An arginine on a loop, beside strands bearing a tyrosine and isoleucines, marks this site on the U6 snRNA-associated Sm-like protein LSm8 of flowering plants (Mesangiospermae). The binder is a 122-residue nanobody. All structures and outcomes here are computed rather than measured, with each variant judged by its predicted interface.

Target sequence: MASGGPALESLVNQVISVITNDGRNIVGTLRGFDQATNIILDESHERVYSTKEGVQQLVLGLYIIRGDNISVVGEVDEDLDARLDLSKLRAHPLKPVIH

Starting nanobody: EVQLVESGGGLVQPGGSLTLSCAASGFTVSDYAMAWYRQAPGKKRELVAGILTSGYTFYMDSVKGRFTISRDNAKNSVYLQMNSLRAEDTAVYYCARLGDDNRLGPPYAISWGQGTLVTVSS

Co-folded model of the target and the binder:
Amino acid sequence: MASGGPALESLVNQVISVITNDGRNIVGTLRGFDQATNIILDESHERVYSTKEGVQQLVLGLYIIRGDNISVVGEVDEDLDARLDLSKLRAHPLKPVIH
Amino acid sequence: EVQLVESGGGLVQPGGSLTLSCAASGFTVSDYAMAWYRQAPGKKRELVAGILTSGYTFYMDSVKGRFTISRDNAKNSVYLQMNSLRAEDTAVYYCARLGDDNRLGPPYAISWGQGTLVTVSS
């Protein structure tokens, strides 16, 4: 499932959130992309959700996500995100995309 | 012994072009993600462009459309064609072998060259 959302050019240097086909949530600053929607994120981390612990943040740093593994791309509302206390959030992990 | 040897740096005018070469020995370049990084004086080493094991090429937005990375397996070499050079491209350029196809930060490079200086100046 490929996104048909807004042009990635307008998101360069913005913090974006990506959901991958295997159910990962990766957040970082968009620094590069190509026509196949391969993207490079800077200062990125994965947010790992569980029902028993707060959101764990796994540091990835400078990271490339292949376009064929992207389900959703969205711009992060940084003001709202800064107010979230991830240590208190609980949720079920996403399952991989079923085709 | 693994070695990466960069060459092709020099002084060039703005708008000019240079081709950087990275000759590898001790491993096969197509078995690894390979990338170019650059470091300007007083700045952190930053990614410029890379080529994954699959052959996919990628570029930071600051160089997209101006730089092209390529790989020549017969010569066991990686190249960076730099066009439309700007003063901000002035840096020491390093070739690196990456241990991972996704993690592109400098700590994930497992081999580095010594670097080649590119100066873009009038």

Numbering is sequential along each chain and follows no antibody scheme. At the start, the binder's CDR2 places L52 and Y56 against target R66, and F58 against target I40 and I64. CDR3 residues N102, R103 and L104 run along target L62, Y63 and I64. From the framework, L47, M60, D61 and K64 reach a patch formed by target R31, F33, I40 and L62. Each step applies one or more swaps to the incumbent, the best nanobody so far, and is compared with it.

Step 1, N102F in CDR3, ranks far lower. The asparagine rests on target Y63 and hydrogen bonds to the backbone of target I64 through both its main chain and its side chain. Phenylalanine cannot make the side-chain bond, which may matter in this background, but the variant has no reliable pose to confirm it.

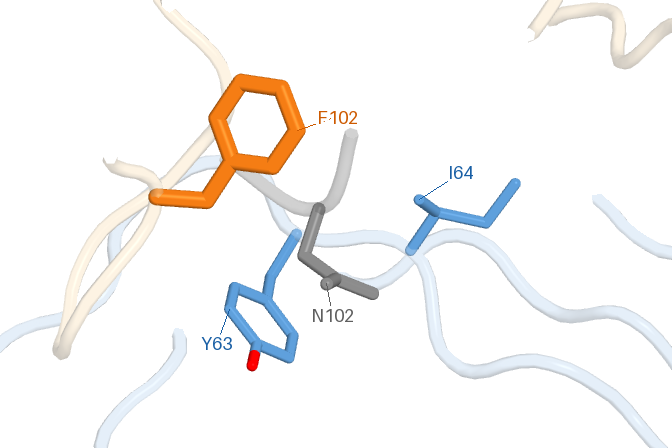
N102F overlaid on the incumbent's pose, with the old side chain in gray, the new one in orange and target Y63 and I64 in blue. Each close-up shows one of several predicted models, with close polar atoms joined by dashes; a bond that most other predictions lack is treated as absent in the text.

Step 2, Y56Q in CDR2, is predicted to bind more weakly. The tyrosine lies against target R66, whereas the glutamine variant cannot be placed with confidence. A long, flexible amide may be a poor substitute for that flat ring.

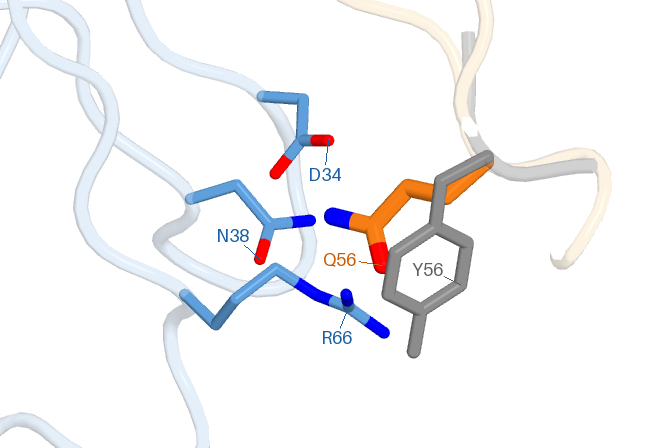
Y56Q overlaid on the incumbent's pose, near target D34, N38 and R66.

Step 3, Y56N, underperforms in silico. The shorter amide also gives up the ring's contact with target R66 and leaves the pose uncertain. Polarity alone appears insufficient here.

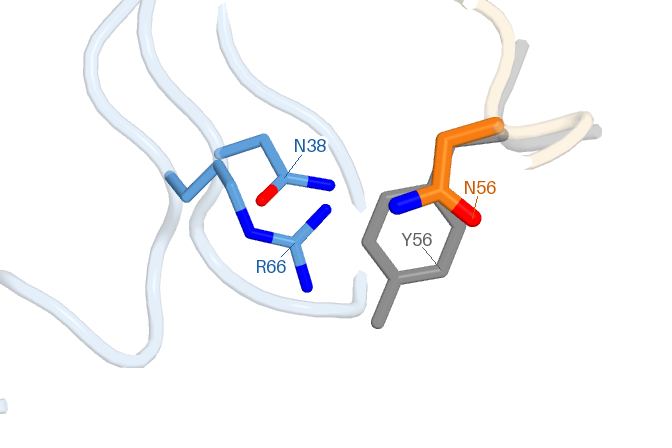
Y56N beside target N38 and R66.

Step 4 combines Y56Q, N102W and L104R, and ranks far lower. Binder L104 pairs its backbone with target L62 and nestles against target L62 and I64, a nonpolar setting that probably suits arginine poorly. With the residues facing target R66 and Y63 also changed, and no dependable pose, the blame cannot be divided.

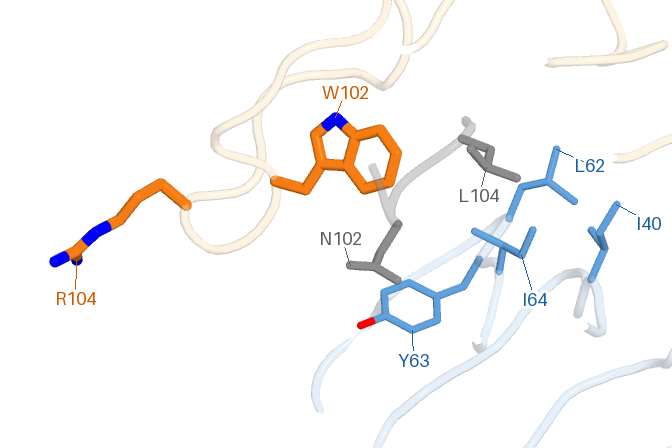
N102W and L104R overlaid on the incumbent's pose, with target I40, L62, Y63 and I64.

Step 5 pairs Y56T with G105S and is predicted to bind more tightly. Threonine only grazes target N38 and R66, giving up the tyrosine's packing. In CDR3, serine hydrogen bonds to the backbone of target L62, which glycine had merely brushed. That bond is a plausible source of the gain, though neither swap is isolated. Both are carried forward.

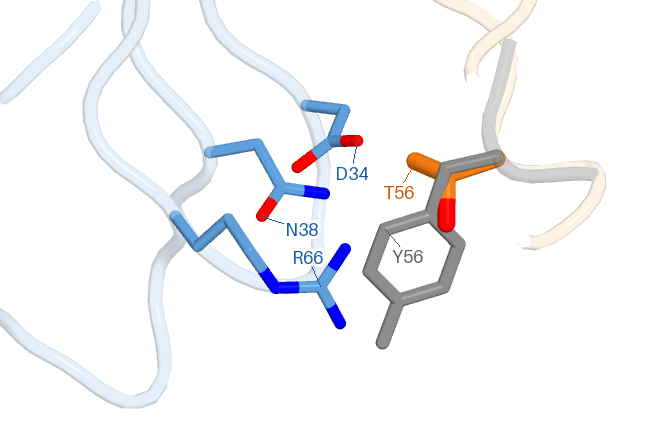
Y56T among target D34, N38 and R66.

Step 6, with F58M, R103F and L104M, underperforms heavily in silico. Binder F58 and L104 together cover target I40, L62 and I64, while R103 leans on target Y63. No convincing pose emerges for the variant. Flexible methionines may fit this patch less well than a ring and a branched chain, although R103F could also contribute.

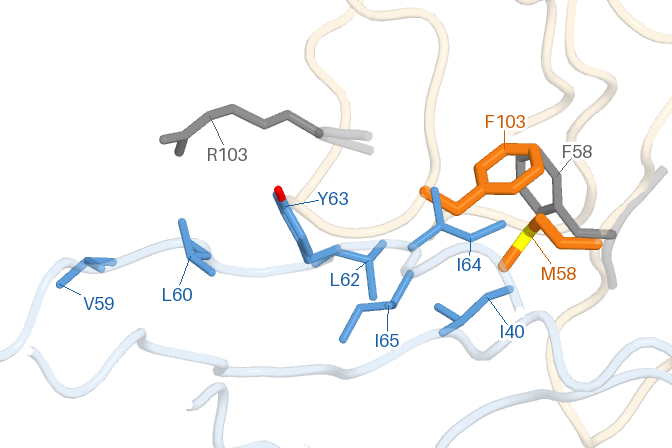
R103F and F58M overlaid on the incumbent's pose, with target I40, L62, Y63, I64 and neighbors.

Step 7, R103I, ranks higher and joins the incumbent. Isoleucine lies against target Y63 as arginine did, but is uncharged and β-branched, which may favor the extended backbone of this CDR3 stretch. Over in CDR2, S54 and T56 gain hydrogen bonds to target R66, suggesting that the nanobody settles a little differently.

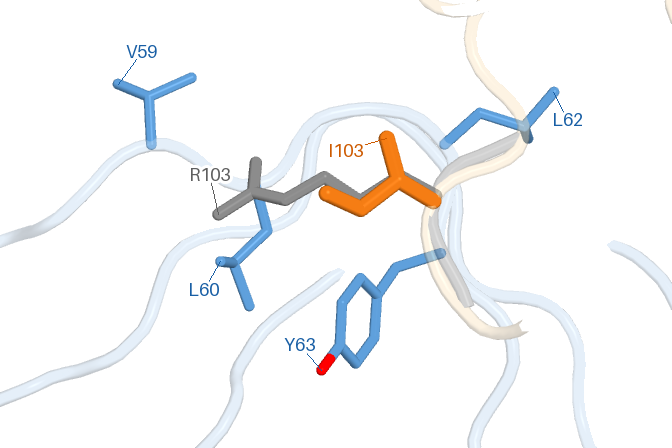
R103I beside target V59, L60, L62 and Y63.

Step 8 applies N102F to the new incumbent and is predicted to bind far more weakly. Again the amide that bonds to the backbone of target I64 is removed, and again the pose is unresolved. The swaps adopted so far do not make up for the change.

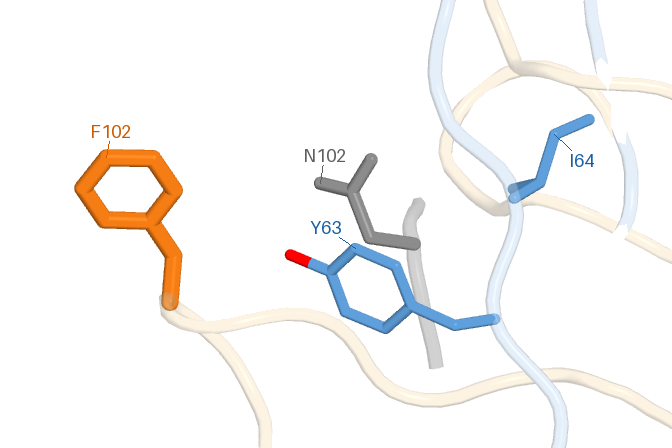
N102F overlaid on the incumbent's pose, next to target Y63 and I64.

Step 9, L104G with S105G, ranks far lower. It strips away the leucine's contact with target L62 and I64, along with the serine's bond to the L62 backbone. The resulting glycines probably loosen the loop as well, and no stable placement is predicted.

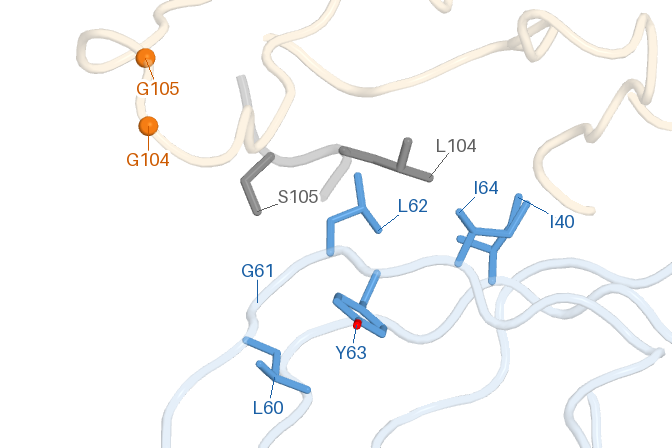
L104G and S105G overlaid on the incumbent's pose, with target I40 and L60 through I64.

Step 10, T56Y, underperforms by a wide margin in silico. The restored tyrosine lies against target R66, but the hydrogen bonds that binder T56 and S54 made to that arginine disappear. In this background, small hydroxyl side chains seem to serve R66 better than a bulky ring.

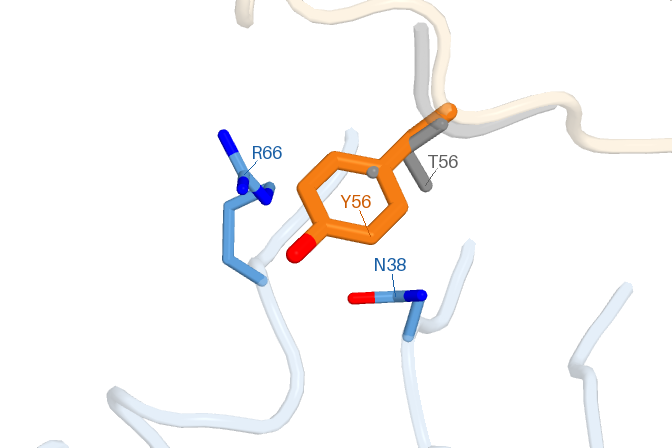
T56Y beside target N38 and R66.

Step 11 combines S54D, G99K and N102F, and outperforms the incumbent in silico. Aspartate turns the serine's hydrogen bond with target R66 into a salt bridge. CDR3 position 99 has no lasting target contact before or after. Binder F102 loses the side-chain bond but keeps the packing on target Y63 and the backbone pairing with target I64. Since N102F alone ranks far lower in earlier backgrounds, the salt bridge may be what makes it acceptable, although an indirect effect of K99 is possible. All three swaps are carried forward.

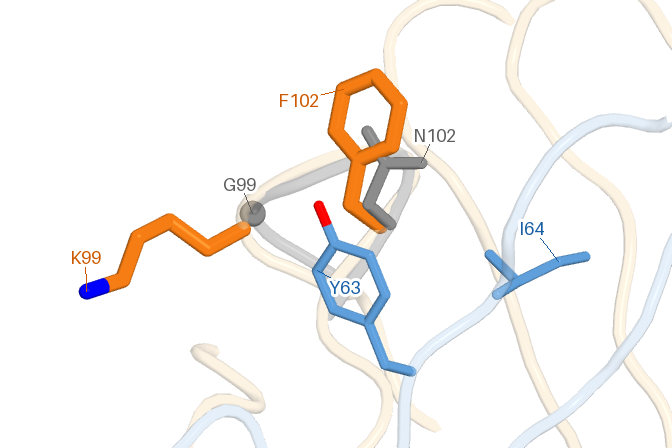
N102F and G99K, with target Y63 and I64.

Step 12, T56Y with F102R, is predicted to bind far more weakly. Tyrosine trades the threonine's hydrogen bond to target R66 for one to target D34 and spreads over target D34, N38, I64 and R66, while binder L52 closes in on R66. Binder R102 retains the phenylalanine's contacts but brings positive charge near target R24. Repulsion, the lost R66 bond or both may outweigh the broader packing.

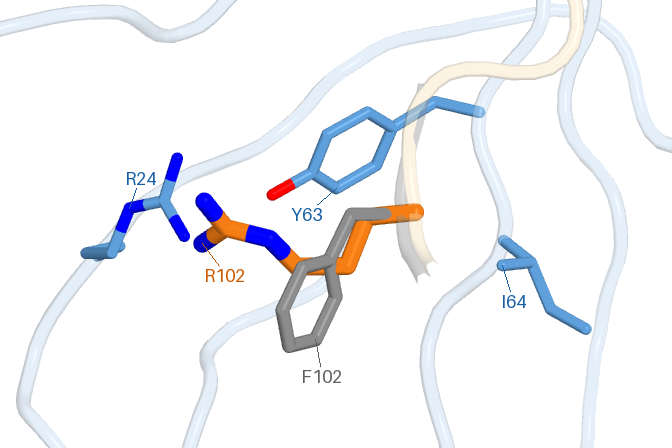
F102R with target R24, Y63 and I64.

Step 13, D101Y with L104T, ranks far lower and yields no trustworthy pose. Binder D101 only skims target I64, so its contacts explain little. Threonine is shorter and more polar than leucine and probably covers target L62 and I64 less well, though the two effects cannot be separated.

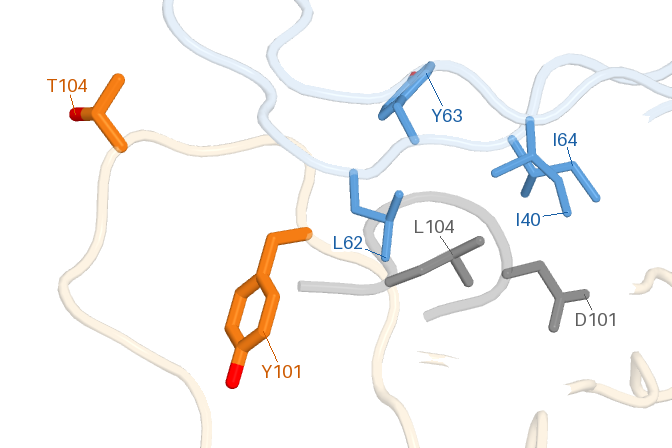
L104T and D101Y overlaid on the incumbent's pose, with target I40, L62, Y63 and I64.

Step 14 brings together L52D, Y59V and F102I, and underperforms sharply in silico. In CDR2, L52 lightly contacts target I64 and R66, and Y59 lies at the edge of target G32, F33 and I40. The variant's placement is uncertain. A charge near nonpolar I64 and the loss of the F102 ring from target Y63 are both candidate causes.

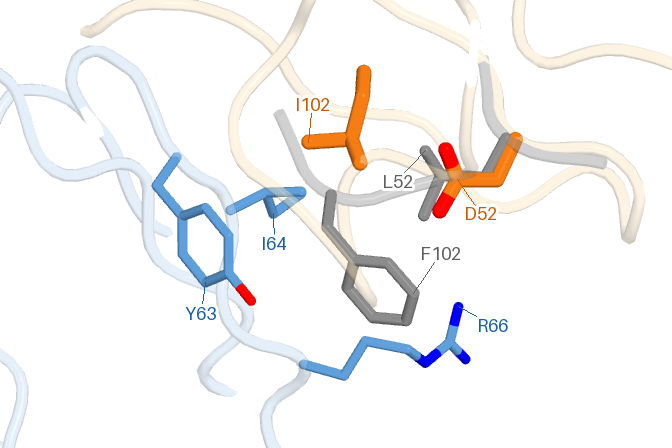
F102I and L52D overlaid on the incumbent's pose, with target Y63, I64 and R66.

Step 15, with F102D, L104P and S105G, is predicted to bind far more weakly, and its pose is undetermined. All three positions follow the target's L62 to I64 segment. Aspartate replaces the ring on target Y63 with a charge, proline lacks a backbone NH for pairing, and glycine drops the hydroxyl that bonds to target L62. Any of these could contribute.

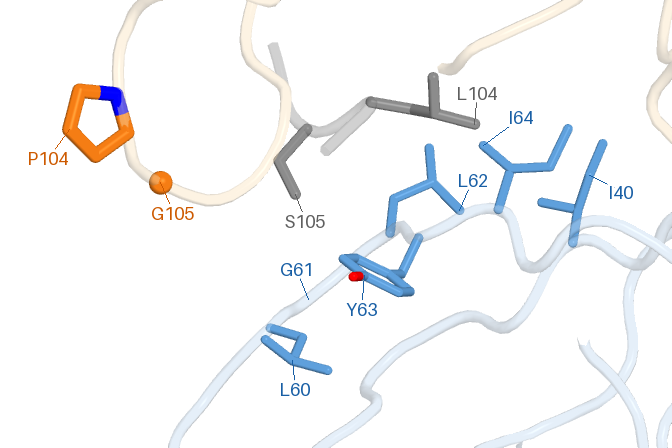
L104P and S105G overlaid on the incumbent's pose, with target I40 and L60 through I64.

Step 16 makes the swaps D54S, F102G and I103R, and ranks lower. The salt bridge to target R66 reverts to a hydrogen bond. Glycine loses contact with target Y63, although binder R103 still rests on that ring and L104 now joins it. The backbone pairing with target I64 survives, which may explain why the drop is not larger.

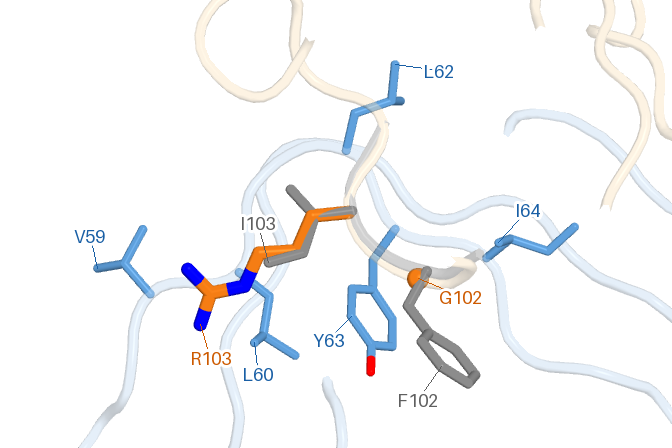
I103R and F102G with target V59, L60, L62, Y63 and I64.

Step 17, F58D with F102Y, underperforms greatly in silico and cannot be positioned reliably. Aspartate puts a charge where binder F58 covered target I40 and I64, and burying a carboxylate is usually costly. Adding a hydroxyl to the ring facing target Y63 looks milder, but its share is unknown.

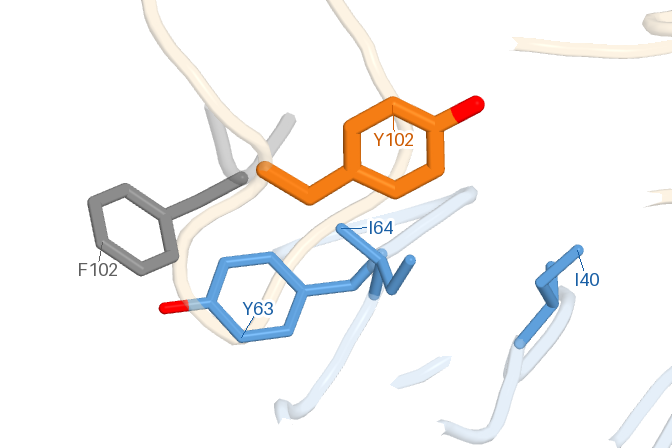
F102Y overlaid on the incumbent's pose, with target I40, Y63 and I64.

Step 18, L104P, is predicted to bind far more weakly. Leucine supplies both backbone pairing with target L62 and side-chain contact with target L62 and I64. Proline probably disrupts both, and this swap alone is enough to leave the pose in doubt.

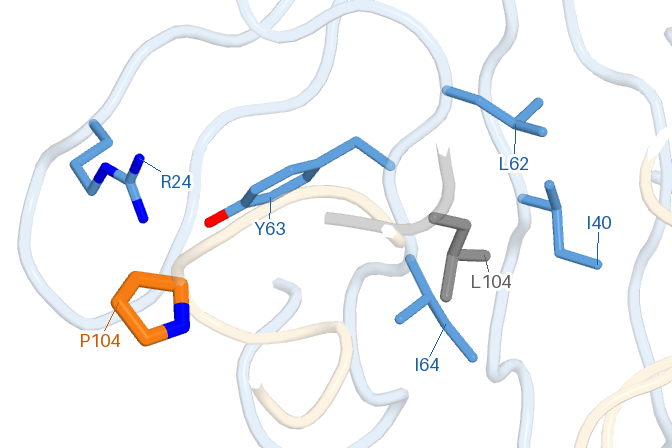
L104P overlaid on the incumbent's pose, with target R24, I40, L62, Y63 and I64.

Step 19, L52Y, ranks far lower, with no credible pose. The leucine's faint contact with target I64 and R66 does not explain so large a loss. The bigger ring may crowd the neighboring CDR2 residues that hold R66.

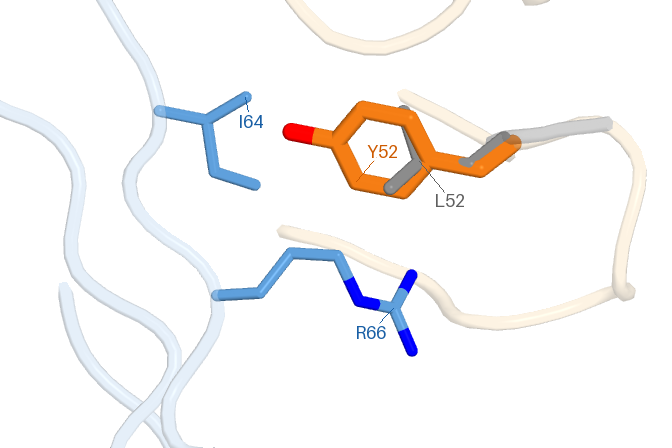
L52Y overlaid on the incumbent's pose, beside target I64 and R66.

The best design overall is the one from step 11, which differs from the start by S54D, Y56T, G99K, N102F, R103I and G105S. It ranks far higher than the starting nanobody, and its interface is predicted with moderate confidence.

Final nanobody: EVQLVESGGGLVQPGGSLTLSCAASGFTVSDYAMAWYRQAPGKKRELVAGILTDGTTFYMDSVKGRFTISRDNAKNSVYLQMNSLRAEDTAVYYCARLKDDFILSPPYAISWGQGTLVTVSS

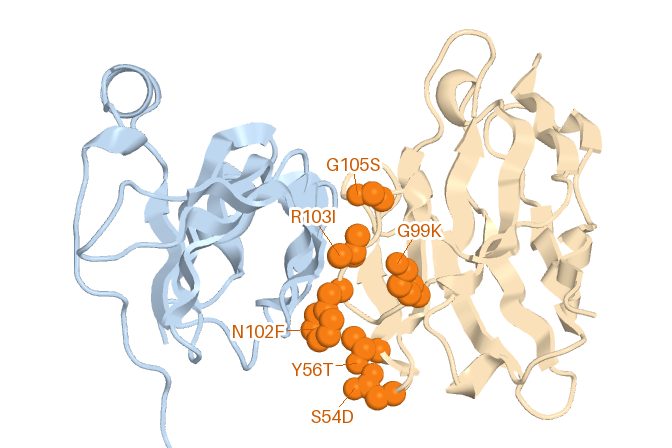
The final complex, with the target in pale blue, the binder in pale orange and side chains that differ from the start as orange spheres.

Against this target, the predictions favor a CDR3 that pairs its backbone with target I64 and L62 through positions 102 and 104. They favor leucine at 104, isoleucine over arginine at 103 against target Y63, and serine at 105 to reach the backbone of target L62. Position 102 depends on context: asparagine is preferred to phenylalanine in the earlier backgrounds, and the ring is accepted only in company with D54 and K99.

Around target R66, the favored arrangement is an acid at binder position 54 and a small hydroxyl side chain at 56, with leucine retained at 52. The nonpolar patch of target I40, L62 and I64 is covered by binder L47, F58, M60 and L104. Framework D61 and K64 bond to the backbones of target R31 and F33, though no swap tests the framework contacts.

The predictions most clearly disfavor proline at binder position 104, tyrosine at 52, tyrosine at 56 once threonine bonds to R66, and amides in place of the starting Y56. Combined swaps suggest, less directly, also avoiding a charge at 58, small or polar side chains at 104, and a positive charge at 102 near target R24.